A binder for the flagellar export chaperone FliS from Caldimicrobium sp. faces a mixed surface: helices on which greasy side chains lie beside charged ones. Covering the greasy patches releases water, but polar groups buried along the way need new partners.

The target sequence is: MVRPQPRYLEKEVLSANPAAHVVLLYNRAIALLKQILMAESEEDEVKRVKIRAEAFSKVVDILNYLKACLNFEKGGEIAKNLNEIYEVLIEELIRASIRWDEKPVRDSIEILEKLRDAFYAIGRA

The starting 65-residue minibinder is: VRTADFRDRAGLRRAVDELANEYRPELLPAIPPLDPEIVRALLYSPPDSPEGREARRRIAAIRAR

Co-folded model of the target and the binder:
């Protein structure tokens, strides 16, 4: 059986619906933020710091990408609002990565879950 | 305003709620045209891998425009 092709993964990424791409990125960022919280149970400090550093870096990359791609001409005030939201999340998560603070991580999860659901609803319509 | 972050945070939460608590097809015009290769790297590649570093370079190039 020939199944070397990443058919399911490419299908999700190759979706013609732009909202679907955003939902995938939100879900990934949320999963990483939850991993950052779960790392608290890792007793080895070096391993815990490494887990968190990698996850924080990926989340910031995701948010920077979403921010960089915003269409202000067509999106107007909504794009401006999304840009501000992403800026705050990035700033707070970078600070939490330098001096550990779980509150911005938890806040980011809540915010991203709400936004993910909004984009998901649009993608289903 | 960094010193008034608490009030700015309440405004932020209101903005999130306005975007999130209603059906908003107006979100579509704001949705960026995403590059599948960057999305794939962000989903599946570690940030310090060759693919992750390439995605980061491409994101930085987009930001610099």
């Amino acid at each position: 059986m020939v199944r070397p092709q990443p058919r399911y993964l490419e299908k999700e990424v190759l979706s013609a619906n732009p909202a679907a791409h955003v939902v995938l990125l939100y879900n990934r960022a949320i999963a990483l933020l939850k991993q950052i919280l779960m790392a608290e149970s890792e007793e080895d400090e070096v391993k815990r710091v490494k887990i968190r550093a990698e996850a924080f870096s990926k989340v910031v990359d995701i948010l920077n990408y979403l921010k960089a791609c915003l269409n202000f001409e067509k999106g107007g005030e909504i794009a401006k609002n999304l840009n501000e939201i992403y800026e705050v999340l990035i700033e707070e998560l970078i600070r939490a990565s330098i001096r550990w603070d779980e509150k911005p991580v938890r806040d980011s999860i809540e915010i991203l879950e709400k936004l993910r659901d909004a984009f998901y609803a649009i993608g289903r319509a | 305003v960094r010193t008034a972050d608490f009030r700015d945070r309440a405004g932020l939460r209101r903005a999130v709620d306005e975007l999130a608590n209603e059906y908003r097809p107006e979100l579509l015009p704001a949705i960026p045209p995403l590059d599948p290769e960057i999305v794939r790297a962000l989903l599946y590649s570690p940030p310090d891998s060759p693919e992750g570093r390439e995605a980061r370079r491409r994101i930085a190039a987009i930001r610099a425009r």

Every structure here is a computed model, and every outcome a prediction rather than a measurement. Each design mutates the parent sequence, the best binder so far, and its mutations carry forward only if it improves on that parent. Residues belong to the binder unless marked as the target's.

The first design combines L34->V and I38->V. L34, in a loop, lies against target H21, V22, Y65 and C69, while I38 in helix 3 also meets target Y65. This variant is predicted to leave the binder less able to bind. Both valines still touch target Y65, but V34 loses target V22 and finds no new partner. Trimming two neighboring hydrophobic side chains probably loosens their shared packing.

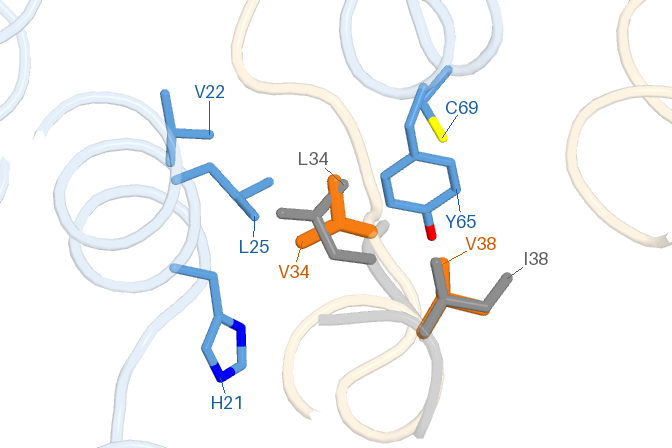
L34->V and I38->V, with old side chains gray, new ones orange, and target H21, V22, L25, Y65 and C69 blue. Throughout, dashed lines are the polar contacts of just the one model drawn; the text follows the consensus of the predictions, so the two can differ.

Next come P25->V and L43->G. P25 in helix 2 grazes target I122; L43 in helix 3 nestles against target L24, L25 and R28. With these mutations, the modeled binder appears to bind far less tightly. V25 has no lasting contact, and G43 keeps only the backbone hydrogen bond to target R28. Glycine removes packing and favors helices poorly, a plausible cause, though Y23 also loses its target contacts near the other mutation.

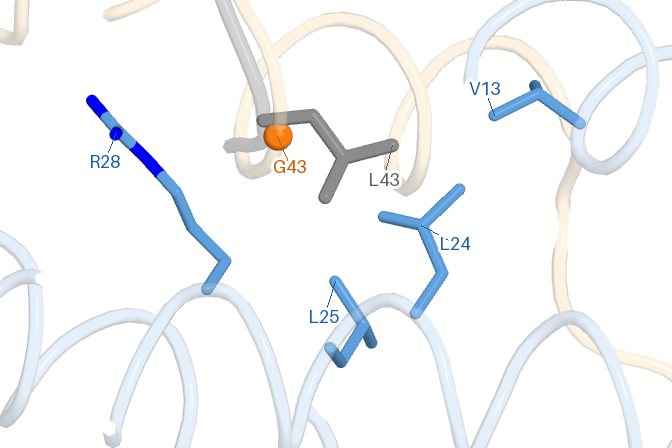
L43->G beside target V13, L24, L25 and R28.

The third design pairs L34->G, at the loop leucine covering target Y65 and C69, with L42->I. L42 in helix 3 sits among target L25, D61, I62 and Y65. The predicted effect on the binder's hold: far looser. The model cannot place this binder reliably, so no new contacts can be read. Deleting one side chain and moving another's branch point may disrupt the fit around target Y65.

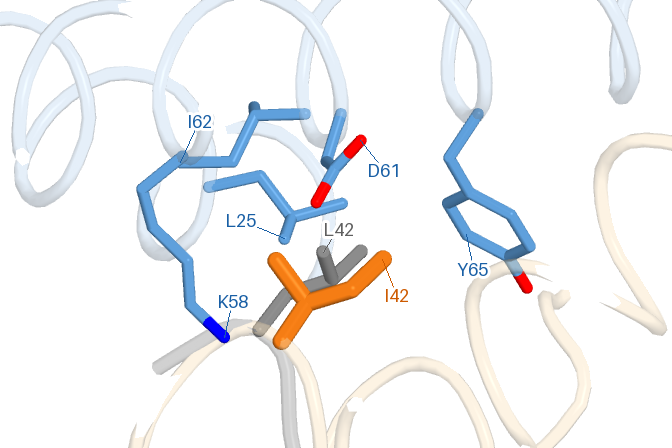
L42->I among target L25, K58, D61, I62 and Y65.

Now consider F6->I and P32->H. F6 in helix 1 has no stable partner, and loop residue P32 only brushes target C69. Following these mutations, the binder is expected to bind more tightly. I6 remains unengaged, but H32 rests on target C69 and N71 and forms a backbone-to-backbone hydrogen bond with that cysteine. Proline lacks an amide hydrogen, so replacing it may enable this bond. Both mutations enter the parent sequence.

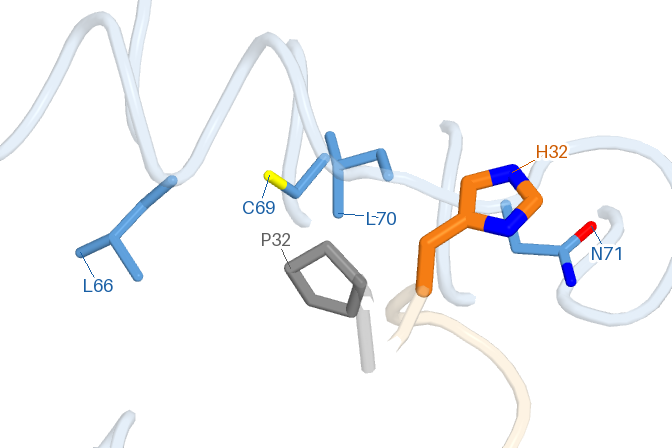
P32->H beside target L66, C69, L70 and N71.

I38->Q and L43->H put polar groups into helix 3, where I38 touches target Y65 and L43 touches target L24, L25 and R28. Here the computed call is that binding is down. Q38 retains its tyrosine contact, while H43 loses target L25 and nearby L42 loses target I62. Partly burying polar groups without new hydrogen bonds may be the cost.

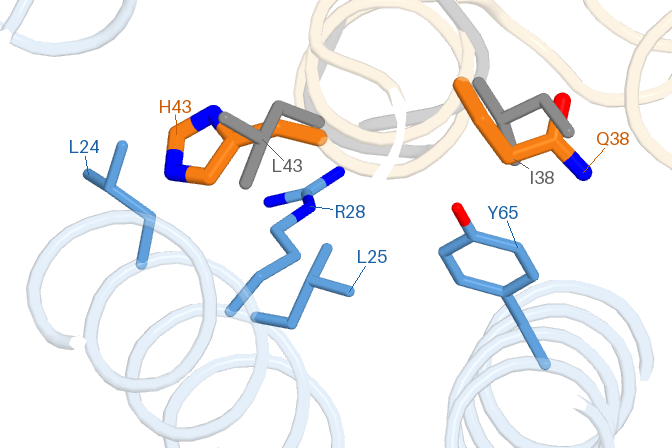
L43->H and I38->Q with target L24, L25, R28 and Y65.

In helix 4, G52->M changes a residue with no steady contact, and R63->L one lying on target N64 and A68. This variant is predicted to leave the binder better able to bind. M52 reaches target K58 and D61, and L63 adds target K67. Both may exploit the carbon stems of charged side chains, and replacing glycine may steady the helix. Their shares cannot be separated, and both join the parent sequence.

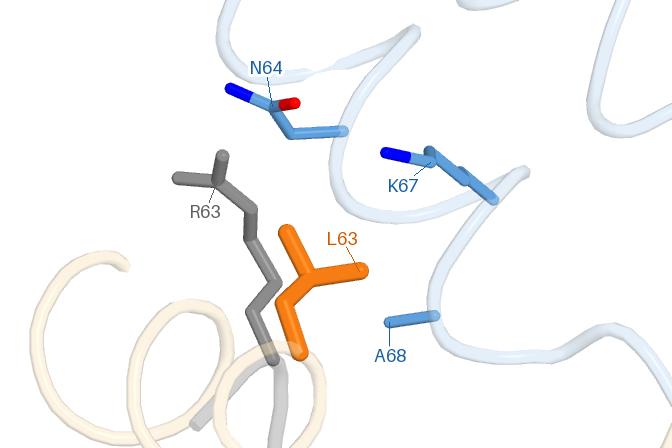
R63->L beside target N64, K67 and A68.

L12->F and A30->V alter helix 2. L12 contacts target I85 and I111; A30 contacts target I78 and A79 and shares a backbone hydrogen bond with target N71. With this pair, the modeled binder appears to bind less tightly. Yet F12 adds target K114 and L115, and V30 adds target G75. Extra contacts need not mean a better fit: the rigid ring may displace its neighbors, since R9 loses a salt bridge to target E92.

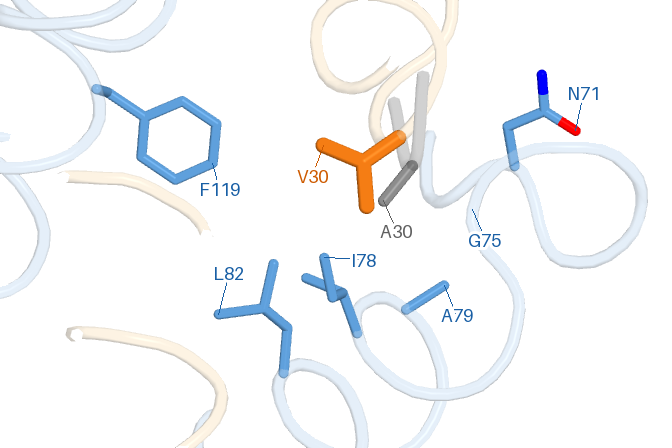
A30->V near target N71, G75, I78 and A79.

L28->R replaces a helix 2 leucine touching target A19 and I122, while L34->P revisits the loop over target H21, V22, Y65 and C69. The predicted hold is neither tighter nor looser. R28 hydrogen-bonds to the backbone of target I122, and P34 trades target V22 for target P18. Each new interaction may offset what is surrendered.

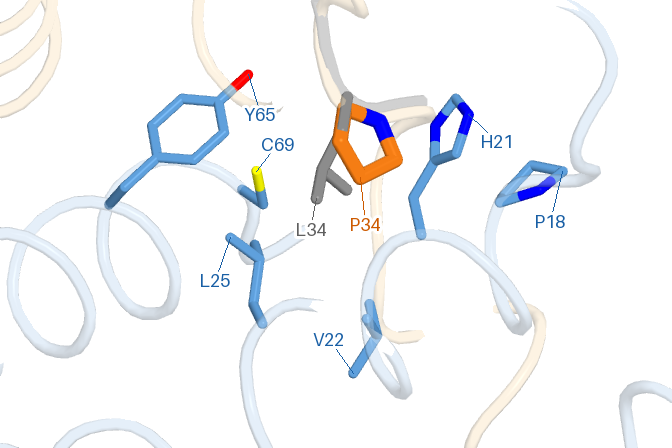
L34->P with target P18, H21, V22, Y65 and C69.

Back in helix 4, A61->E affects a residue with no regular partner, and I62->Q one resting on target A68. The binder is then expected to bind as tightly as the parent sequence. E61 stays free, while Q62 keeps the contact and hydrogen-bonds to that alanine's backbone. The bond may merely repay the cost of taking glutamine out of water.

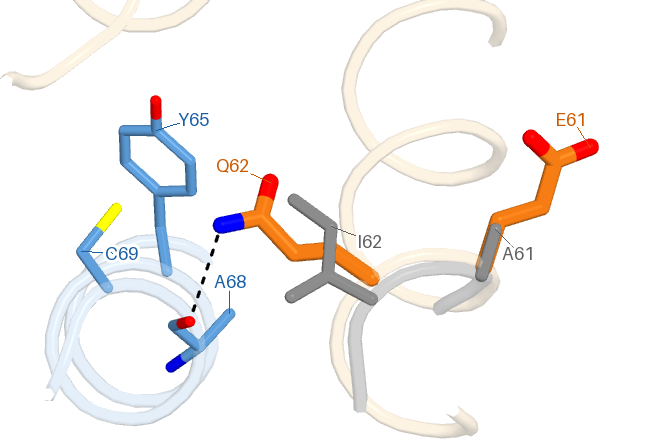
I62->Q and A61->E with target Y65, A68 and C69.

I62->Q, at the contact with target A68, is next paired with S45->Y, at a loop serine whose backbone bonds to target K58. The computed call: binding is flat. Q62 again bonds to target A68, and Y45 preserves the backbone interaction, which presumably depends little on the side chain.

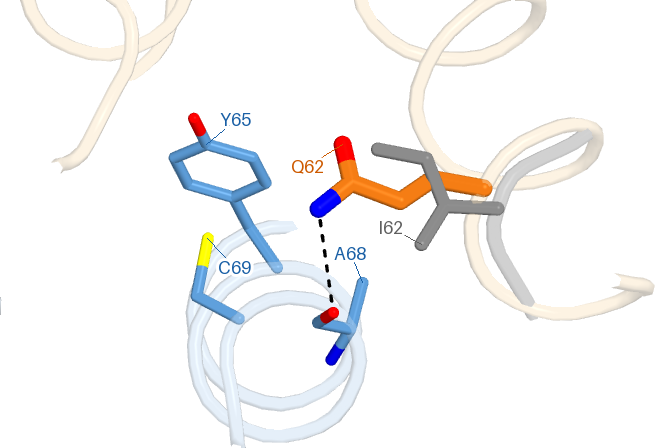
I62->Q beside target Y65, A68 and C69.

Another design joins L34->P and S45->Y, changing the loop residues that meet target V22 and K58, respectively. It is predicted to leave the binder just as able to bind. P34 again swaps target V22 for P18, and Y45 keeps its backbone bond. L43 slips off target L25, suggesting that this one contact is dispensable.

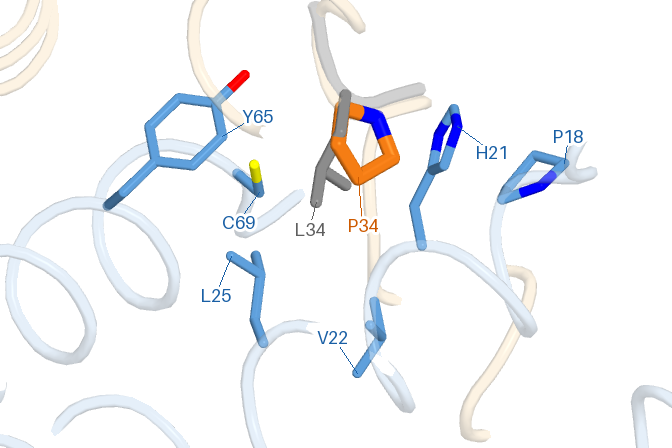
L34->P near target P18, H21, V22 and L25.

L34->P is then combined with I62->Q, at residues covering target C69 and A68, respectively. With both, the modeled binder appears to bind just as tightly. P34 reaches target P18 and Q62 makes its hydrogen bond, as before. These mutations look like even trades in each pairing tried.

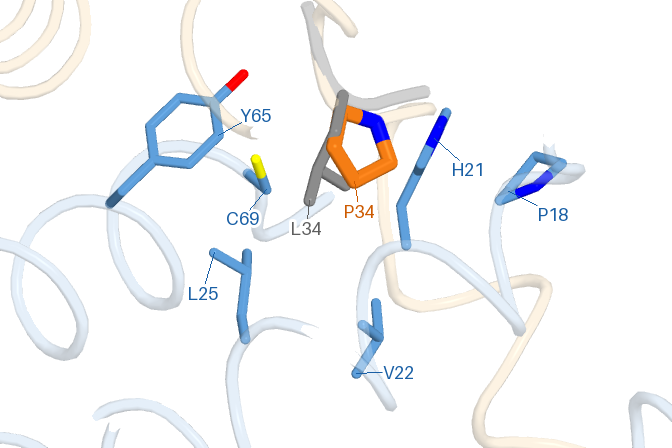
L34->P among target P18, H21, Y65 and C69.

Y23->L replaces a helix 2 tyrosine that skims target I78, and R40->I a helix 3 arginine salt-bridged to target E10. The predicted effect on the hold: neither tighter nor looser. L23 settles against target A118, F119 and I122, and I40 against target E10 and V13. Added hydrophobic packing may balance the lost charge pair.

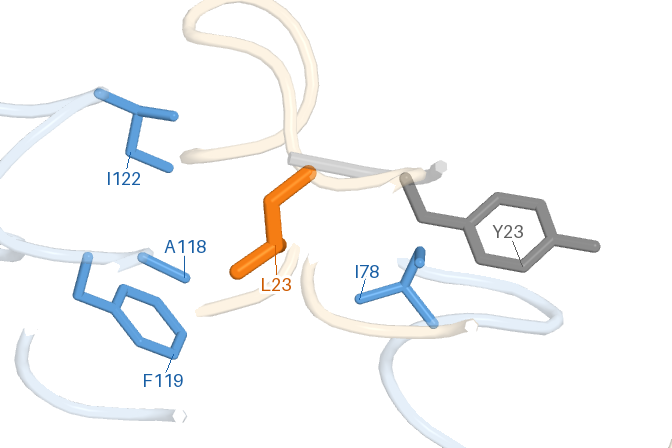
Y23->L with target I78, A118, F119 and I122.

R2->H changes a loop residue without a steady partner, and L12->K the leucine on target I85 and I111. Following these mutations, binding is expected to match that of the parent sequence. H2 stays free, while K12 lies along target V88 and I111 and forms salt bridges with target E92 and D107. R9 loses its own bridge to target E92, so lysine may largely be taking over an existing job.

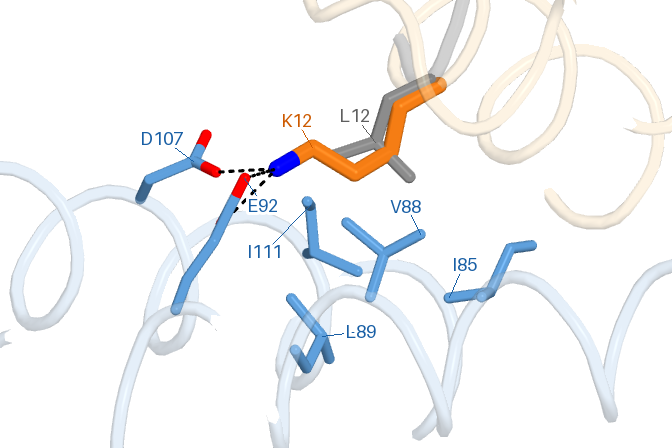
L12->K among target I85, V88, E92, D107 and I111.

V39->S alters a helix 3 valine touching target V13, H21 and L25, and S45->W the serine bonded to target K58. The computed call is that binding is flat. S39 retains only target H21 but hydrogen-bonds to it, perhaps compensating for lost packing. W45 keeps the backbone bond.

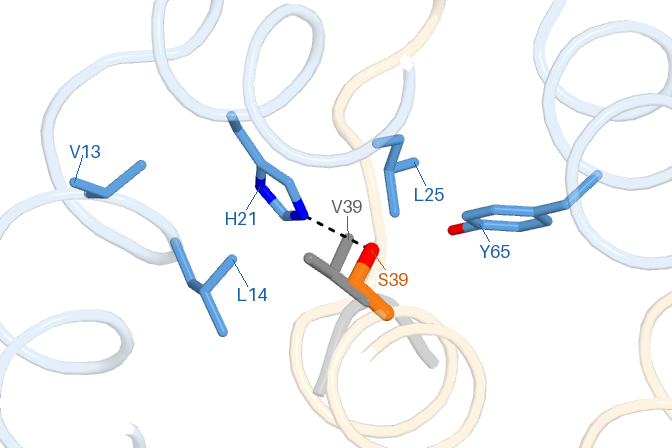
V39->S near target V13, H21 and L25.

A20->S changes a helix 2 alanine lightly touching target K114 and A118, and L63->Q the leucine on target N64, K67 and A68. The variant is predicted to leave the binder equally able to bind. S20 leans on target K114, and Q63 keeps only target A68. The contacts do not explain the tie well, but it suggests that leucine is not essential at position 63.

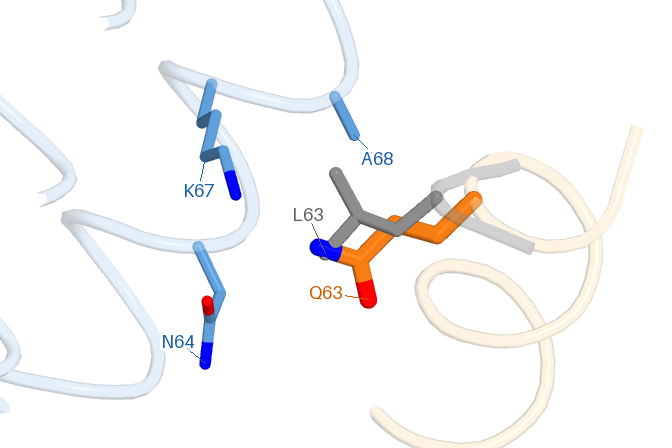
L63->Q beside target N64, K67 and A68.

P29->K and A30->Q sit at the end of helix 2, where P29 grazes target N71, K74 and G75, and A30 meets target I78 and A79. With them, the modeled binder appears to bind just as tightly. K29 remains peripheral. Q30 keeps the backbone bond to target N71, adds target G75 and L82, and hydrogen-bonds to the backbone of target A79. Burying its amide may cancel those gains.

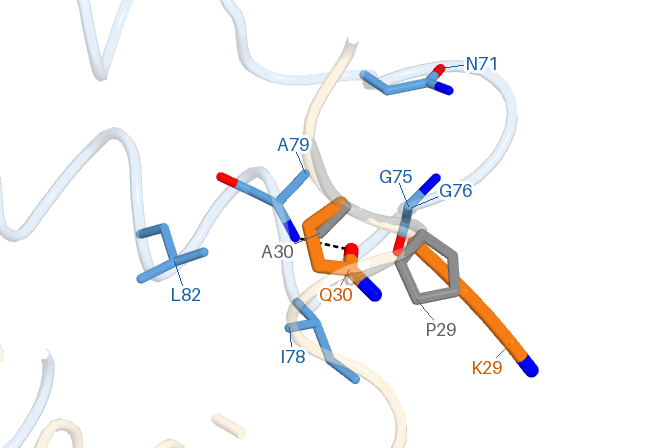
A30->Q and P29->K with target N71, G75, I78, A79 and L82.

The best design carries F6->I, P32->H, G52->M and R63->L, and is predicted to bind far better than the start, with a confidently modeled interface.

Its sequence is: VRTADIRDRAGLRRAVDELANEYRPELLPAIHPLDPEIVRALLYSPPDSPEMREARRRIAAILAR

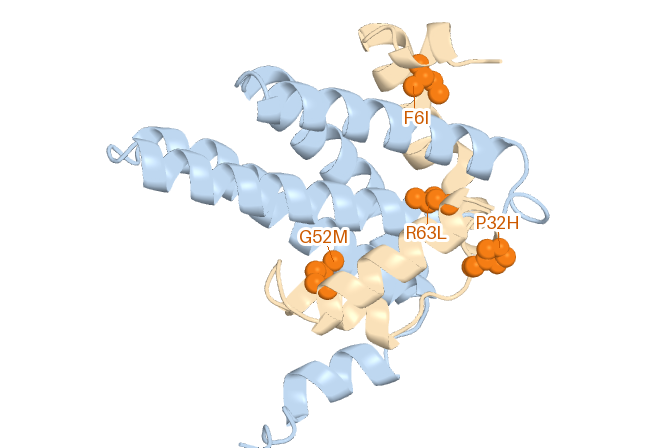
The final complex, with the target pale blue, the binder pale orange, and side chains that differ from the start as orange spheres.

The predictions favor a broad hydrophobic face. L12, V16, L19 and L27 cover target I78, I85, I111, L115 and F119, while L34, I38, L42 and L43 cover the region around target L25 and Y65. Charged residues complete it, with R9, D17 and R56 pairing with target D107, K114 and D61, respectively. The models also favor a residue at 32 whose backbone can bond to target C69, and methionine at 52 together with leucine at 63, although glutamine is tolerated at 63.

In the pairings tried, position 45 accepts large aromatics, 34 accepts proline, and 12, 39 and 62 accept polar residues that find partners. The predictions disfavor paired mutations that put glycine at 34 or 43, shrink 34 and 38 to valine, make 38 and 43 polar, or combine phenylalanine at 12 with valine at 30.